User: The target is ribosomal RNA large subunit methyltransferase H from Zymomonas mobilis subsp. mobilis.

Target sequence: MKIHIIARGRIGRSPEGELVERYMKRLSWPYRITELPDRASNAPLPPAPPHSITVAMDEKGKTWRSMEFAQKIGNWQDEGRSEIRFLIGAADGLREEERAAADMYFAFGAATWPHMLARAMLAEQLWRASAILSGHPYHREG

Starting minibinder: VARELTPEEIERGLAKLRKGARAYARQYPDSPAVPDFWAIFESYGREPEGKEVFADFYNENLR

The two are predicted to dock like this:
């Protein structure tokens, strides 16, 4: 199972970018980050692989505790999902067609966040989920 | 070009982010990233690079 972050905007060497790198390095899953243009270009999302899940990061999404988030990922892994995709929009949010393509929606509490910071928050939450699943006897034994 | 935010708009936006940060810390009490997120929030209102990121966020989400 692979993690794919698809985010609009170039994060660069910002403080947010340093946090993303810090947490993504610690994942137990293979991962990739794709940065798309944050303006005017109609650069489409990469096509979804077969047996993938697409999660939109949206303020109207579900909010889960770290254990619940880890359980969702663990369930997808047990179902044989090849890739879990996380979509993060630009400052103006995800486009309607991008939201429509998602299988579910996730938010970090009831707050709306700067989109570069949301990427760092996602990286930290993915690391926590990786740590929870690695420490859980049932998930490791299958 | 994004309109410059007034000091009142900056304070209002920072207050909203601080409220969100406290909720995040309650939901994820052992998060080691919360202090780093807090430092980033405070820089948005003070530093030239942070002003543009914050203005875009404010205009698109809090206006």
């Amino acid at each position: 199972m692979k993690i794919h972050i698809i985010a609009r905007g170039r994060i660069g060497r910002s403080p947010e970018g340093e946090l993303v790198e810090r947490y993504m390095k610690r994942l137990s899953w293979p991962y990739r980050i794709t940065e798309l243009p944050d303006r005017a270009s109609n650069a489409p999302l990469p096509p979804a692989p077969p047996h993938s899940i697409t999660v939109a990061m949206d303020e109207k999404g579900k909010t889960w505790r770290s254990m619940e988030f880890a359980q969702k990922i663990g369930n997808w892994q047990d179902e044989g999902r090849s890739e879990i995709r996380f979509l993060i929009g630009a400052a103006d949010g995800l486009r309607e067609e991008e939201r429509a393509a998602a299988d579910m929606y996730f938010a970090f509490g009831a707050a709306t966040w700067p989109h570069m910071l949301a990427r760092a928050m996602l990286a930290e939450q993915l690391w926590r989920a990786s740590a929870i699943l690695s420490g859980h006897p049932y998930h490791r034994e299958g | 070009v994004a309109r410059e935010l007034t000091p009142e708009e900056i304070e209002r936006g920072l207050a909203k982010l601080r409220k969100g940060a406290r909720a995040y810390a309650r939901q994820y009490p052992d998060s080691p990233a919360v202090p780093d997120f807090w430092a980033i929030f405070e820089s948005y209102g003070r530093e030239p690079e942070g002003k543009e990121v914050f203005a875009d966020f404010y205009n698109e989400n809090l206006r």

All structures and outcomes here are computed predictions, with no experimental check behind them.

The first round is I40H. What happens to the binder?

Model: The binder's I40, on helix 2, rests against the target's P15 and E16. With histidine there, the design ranks worse than the start, which remains the reference. The variant has no reliable predicted placement, so its contacts are unknown, but a polar ring may be a poor substitute for a branched hydrocarbon.

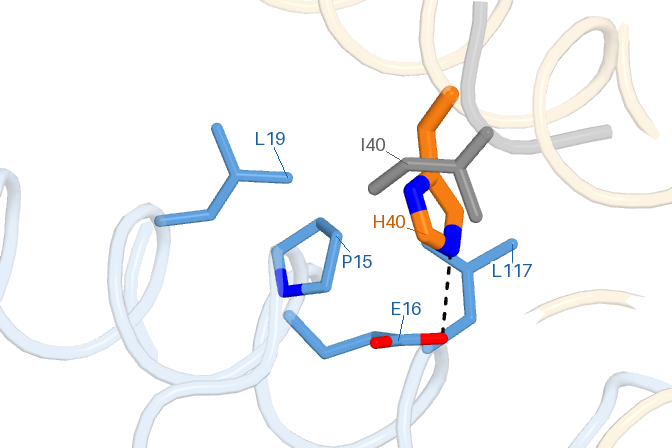
I40H is shown with the old side chain in gray, the new one in orange, and target residues P15, E16, L19 and L117 in blue. Each close-up shows one of several predicted models, with close polar atoms joined by dashes; some don't hold up in repeat predictions, and the text doesn't count them.

User: What about Y24D, on helix 1?

Model: Y24 lies against the target's F108, W113 and M121 and hydrogen bonds to its E124 and Q125. The edit is predicted to be damaging, and no dependable binding pose emerges. Aspartate probably fails to cover the hydrophobic surface while bringing a negative charge toward the target's E124.

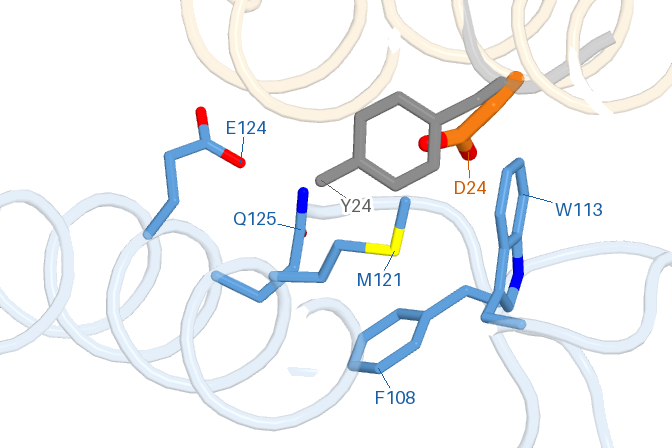
Y24D is overlaid on the reference pose, with target residues F108, W113, M121, E124 and Q125.

User: How does F57M do, on helix 3?

Model: F57 contacts the target's T112, W113 and P114. Methionine comes out behind in the prediction, leaving the binder's position uncertain. Although hydrophobic, its flexible chain may not replace a flat ring against tryptophan and proline.

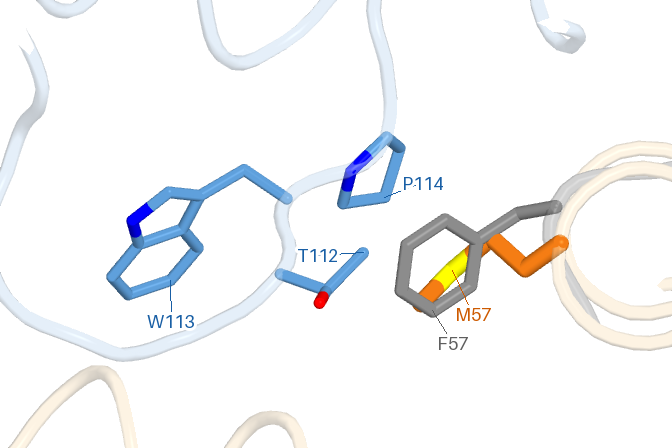
F57M is shown with target residues T112, W113 and P114.

User: Back at position 40, what does I40N do?

Model: This again replaces the isoleucine touching the target's P15 and E16, and predicted affinity decreases. The complex is too uncertain to read contacts from, though the result suggests, as histidine does, that this spot prefers a nonpolar side chain.

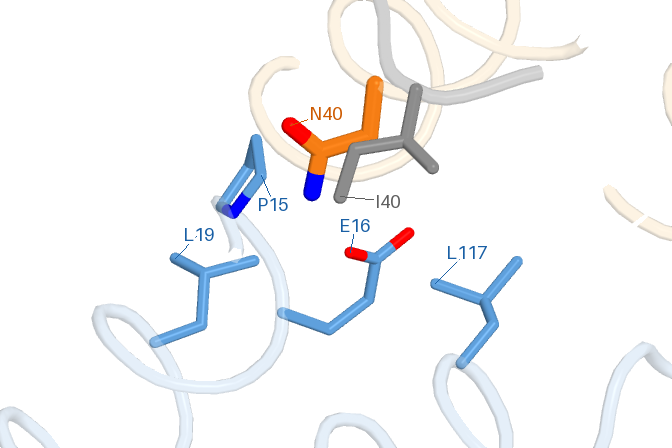
I40N appears beside target residues P15, E16, L19 and L117.

User: And F37D, on the same helix?

Model: F37 sits in a hydrophobic patch formed by the target's L19, L117, A120 and M121. Aspartate is computed to be unfavorable, and the binder cannot be placed with confidence. Burying a small charged group among those residues would likely cost hydration and leave a gap.

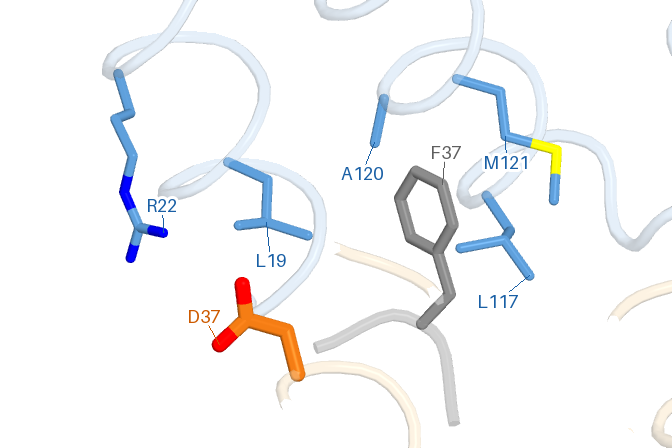
F37D is overlaid on the reference pose, with target residues L19, R22, L117, A120 and M121.

User: What comes of L17S?

Model: L17, on helix 1, leans on W113 and P114 in a target loop. The serine variant ranks worse. It gives no trustworthy pose, but serine is plausibly too short and polar to cover those rings.

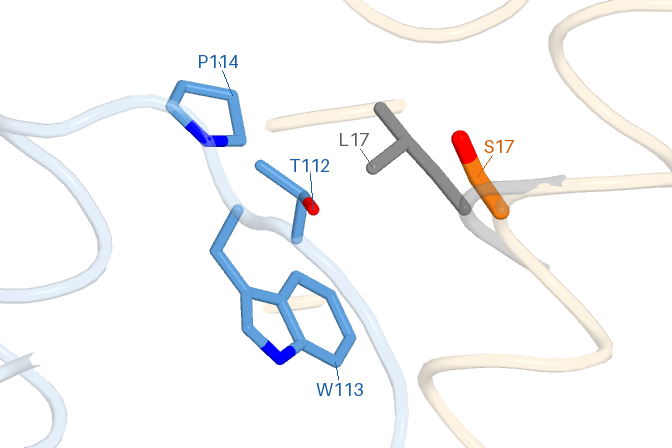
L17S is shown with target residues T112, W113 and P114.

User: The next round reverses a charge with E60R. How does it fare?

Model: E60, on helix 3, touches the target's A91 and D92, with its negative charge close to that of D92. Predicted affinity is about unchanged, so the start stays the reference. Arginine touches the same residues without the like-charge pairing, which suggests that relieving repulsion is not enough by itself.

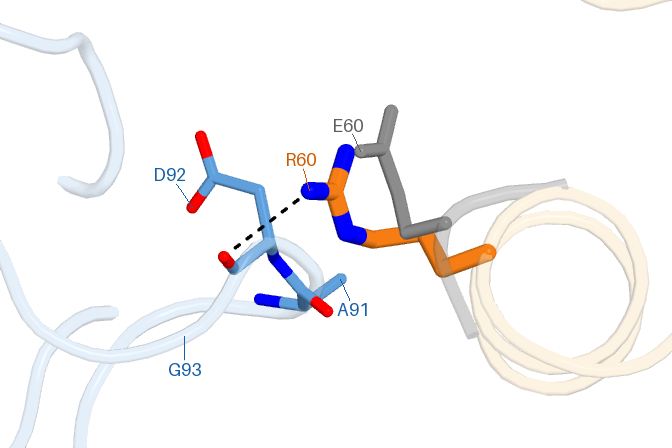
E60R appears with target residues A91, D92 and G93.

User: What does K16Y do?

Model: K16, on helix 1, makes no consistent contact with the target. Tyrosine comes out far ahead in the prediction, and this design becomes the reference. Y16 rests on the target's A111 and hydrogen bonds to the backbone of its T112. The gain probably comes from an idle position now gripping the loop that the binder's L17 and F57 already touch.

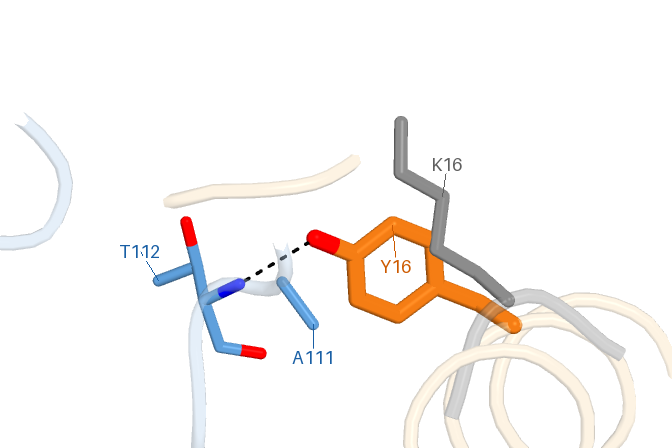
K16Y is shown with target residues A111 and T112.

User: With Y16 in place, what about E60A?

Model: The glutamate being replaced lies against the target's A91 and the like-charged D92. Predicted affinity increases, and E60A joins K16Y in the reference. Alanine keeps contact only with D92. It may help by removing the repulsion without putting another long, flexible side chain in its place.

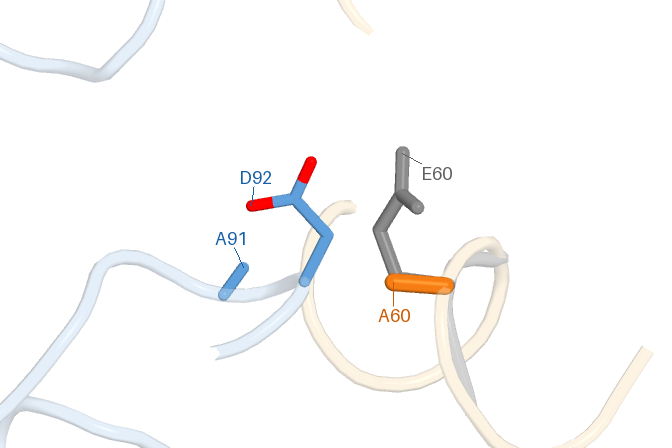
E60A appears beside target residues A91 and D92.

User: And if that position then changes by A60R?

Model: A60 touches just the target's D92. Arginine ranks far worse, so alanine stays. R60 reaches the target's A91 and D92 and forms a salt bridge with the latter, so the contacts do not explain the drop. Taken together, the edits here suggest that small size matters more than complementary charge.

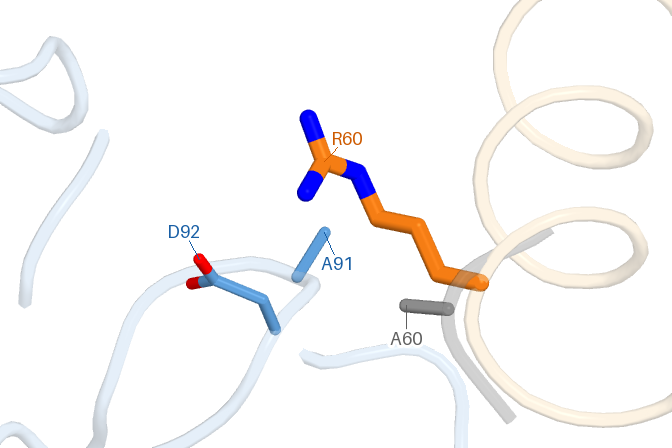
A60R is shown with target residues A91 and D92.

User: How does I40R compare with the reference?

Model: In this reference, I40 nestles among the target's P15, E16, L19 and L117. The edit is computed to be strongly unfavorable. Arginine keeps P15, E16 and L117 and adds a salt bridge to E16, but loses L19. As with histidine and asparagine, the likely problem is a polar group where a compact hydrophobic one fits, and the ion pair apparently cannot compensate.

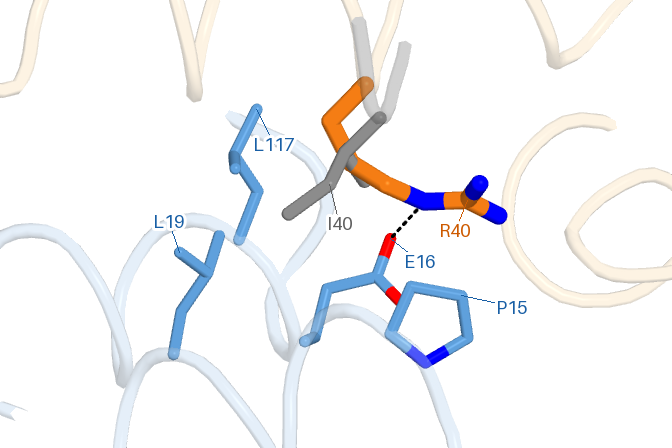
I40R appears among target residues P15, E16, L19 and L117.

User: What happens with Y16W?

Model: Y16 contacts the target's A111 and hydrogen bonds to the T112 backbone. Predicted affinity decreases sharply with tryptophan. W16 only grazes T112, and the binder's L17 also loses contact with the target's W113. An aromatic ring alone seems insufficient: tyrosine's size and hydroxyl probably suit this loop, while the bulkier indole may disturb the neighboring fit.

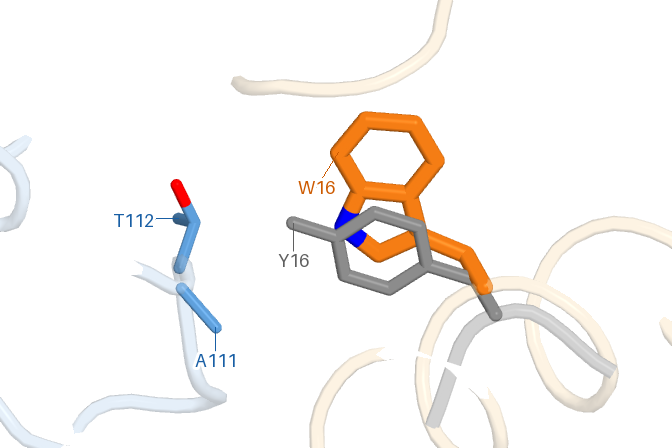
Y16W is shown with target residues A111 and T112.

User: And next door, L17F?

Model: L17 lies against the target's W113 and P114. Phenylalanine comes out far behind in the prediction, so leucine is kept. F17 retains P114 but no longer meets W113. Since serine also ranks worse, the site seems to need leucine's shape as well as its hydrophobicity.

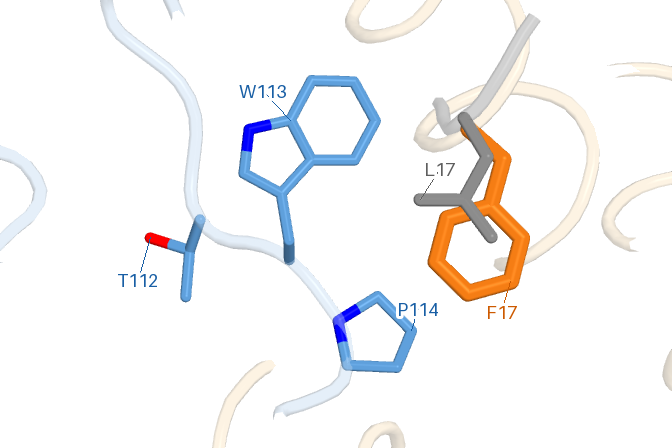
L17F appears beside target residues T112, W113 and P114.

User: What is the effect of Q27I?

Model: Q27, at the end of helix 1, touches the target's T63 in the current reference. The edit is predicted to be advantageous and is carried forward with K16Y and E60A. I27 keeps the T63 contact, its backbone hydrogen bonds to the target's R65, and the binder's Y28 now settles against the target's W64. Isoleucine's side chain cannot hydrogen bond, so it may act by seating this stretch of the binder better against the target loop.

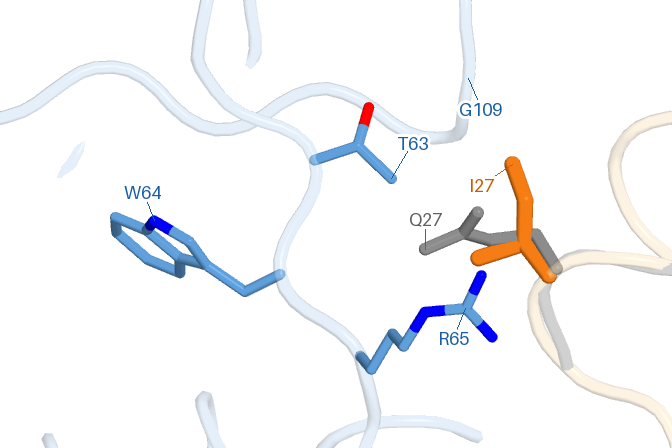
Q27I is shown with target residues T63, W64, R65 and G109.

User: How does D56E turn out?

Model: D56, on helix 3, only brushes the target's A91. The variant ranks about the same, and the reference keeps aspartate. The longer glutamate brings its charge near the target's D38, also negative, and seems to gain nothing useful from the extra reach.

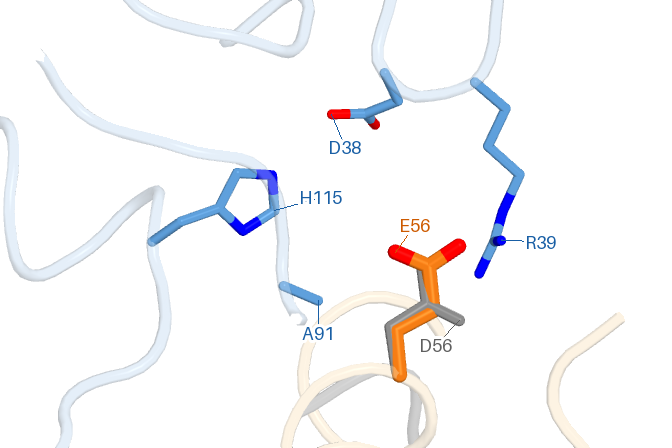
D56E appears with target residues D38, R39, A91 and H115.

User: What about F57W?

Model: F57 covers the target's T112, W113 and P114. Tryptophan is predicted to be tolerated, with no clear gain, and is not adopted. W57 stays against W113 and P114 and hydrogen bonds to the T112 backbone, while the binder's I40 loses the target's L117. These changes may offset each other. Set beside methionine, the result suggests that an aromatic ring is what matters here.

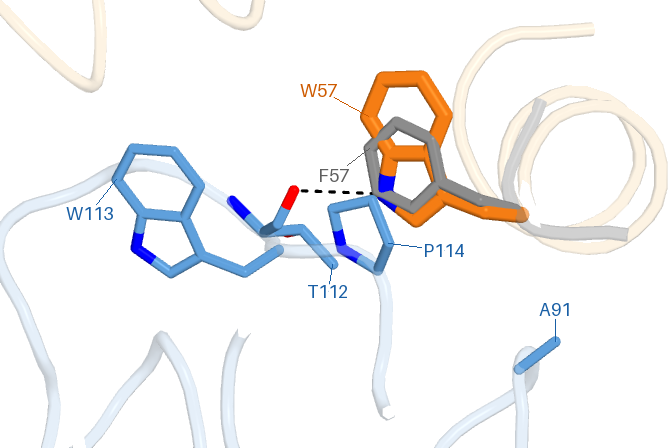
F57W is shown with target residues A91, T112, W113 and P114.

User: And F41I?

Model: F41, on helix 2, touches the target's L117. Isoleucine comes out about level in the prediction, leaving the reference unchanged. I41 holds the same contact, which may be all this position needs. Elsewhere, the binder's Y28 picks up the target's F108 and the binder's A60 picks up the target's A91, without evident benefit.

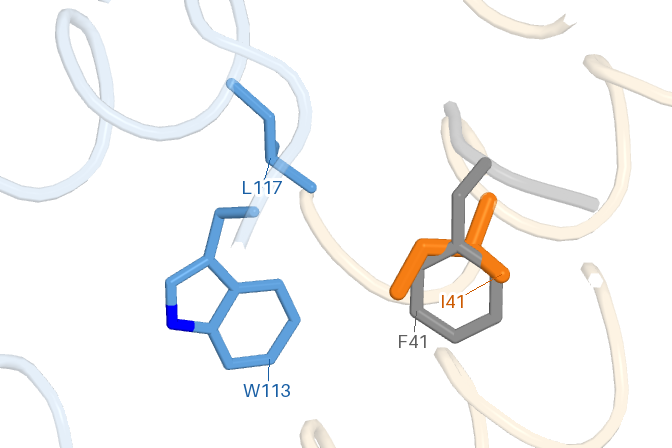
F41I appears beside target residues W113 and L117.

User: Which design is best overall, and what does this target want from a binder?

Model: The best carries K16Y, Q27I and E60A. It ranks far better than the start, and its interface is predicted with confidence.

Its sequence: VARELTPEEIERGLAYLRKGARAYARIYPDSPAVPDFWAIFESYGREPEGKEVFADFYNANLR

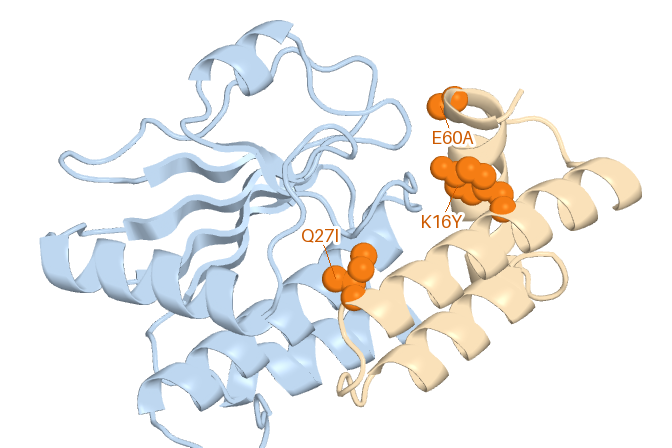
The whole complex shows the target in pale blue and the binder in pale orange, with side chains that differ from the start as orange spheres.

The predictions favor closely fitted cover for the target loop from A111 to P114. On the binder, that means tyrosine at 16 to reach the loop's backbone, leucine at 17, and an aromatic ring at 57, either phenylalanine or tryptophan.

Against the target helices bearing L19, L117 and M121, they favor the binder's hydrophobic F37 and I40, while position 41 accepts phenylalanine or isoleucine. The binder's Y24 combines hydrophobic contact with hydrogen bonds to the target's E124 and Q125. Isoleucine is preferred to glutamine at binder position 27, beside the target's T63, and a small alanine does best at 60, beside the target's D92.

The modelled interface also includes polar links from the binder's D30, S31, D36, Y44 and N61 to the target's R128, E124, R22, E16 and A91, respectively, though no round tests their importance.

The predictions argue against polar or charged replacements at binder positions 17, 24, 37 and 40, bulkier rings at 16 and 17, and long charged side chains at 60. They favor preserving a close fit over adding an ion pair, since arginine at 40 or 60 can form a salt bridge and still rank far worse.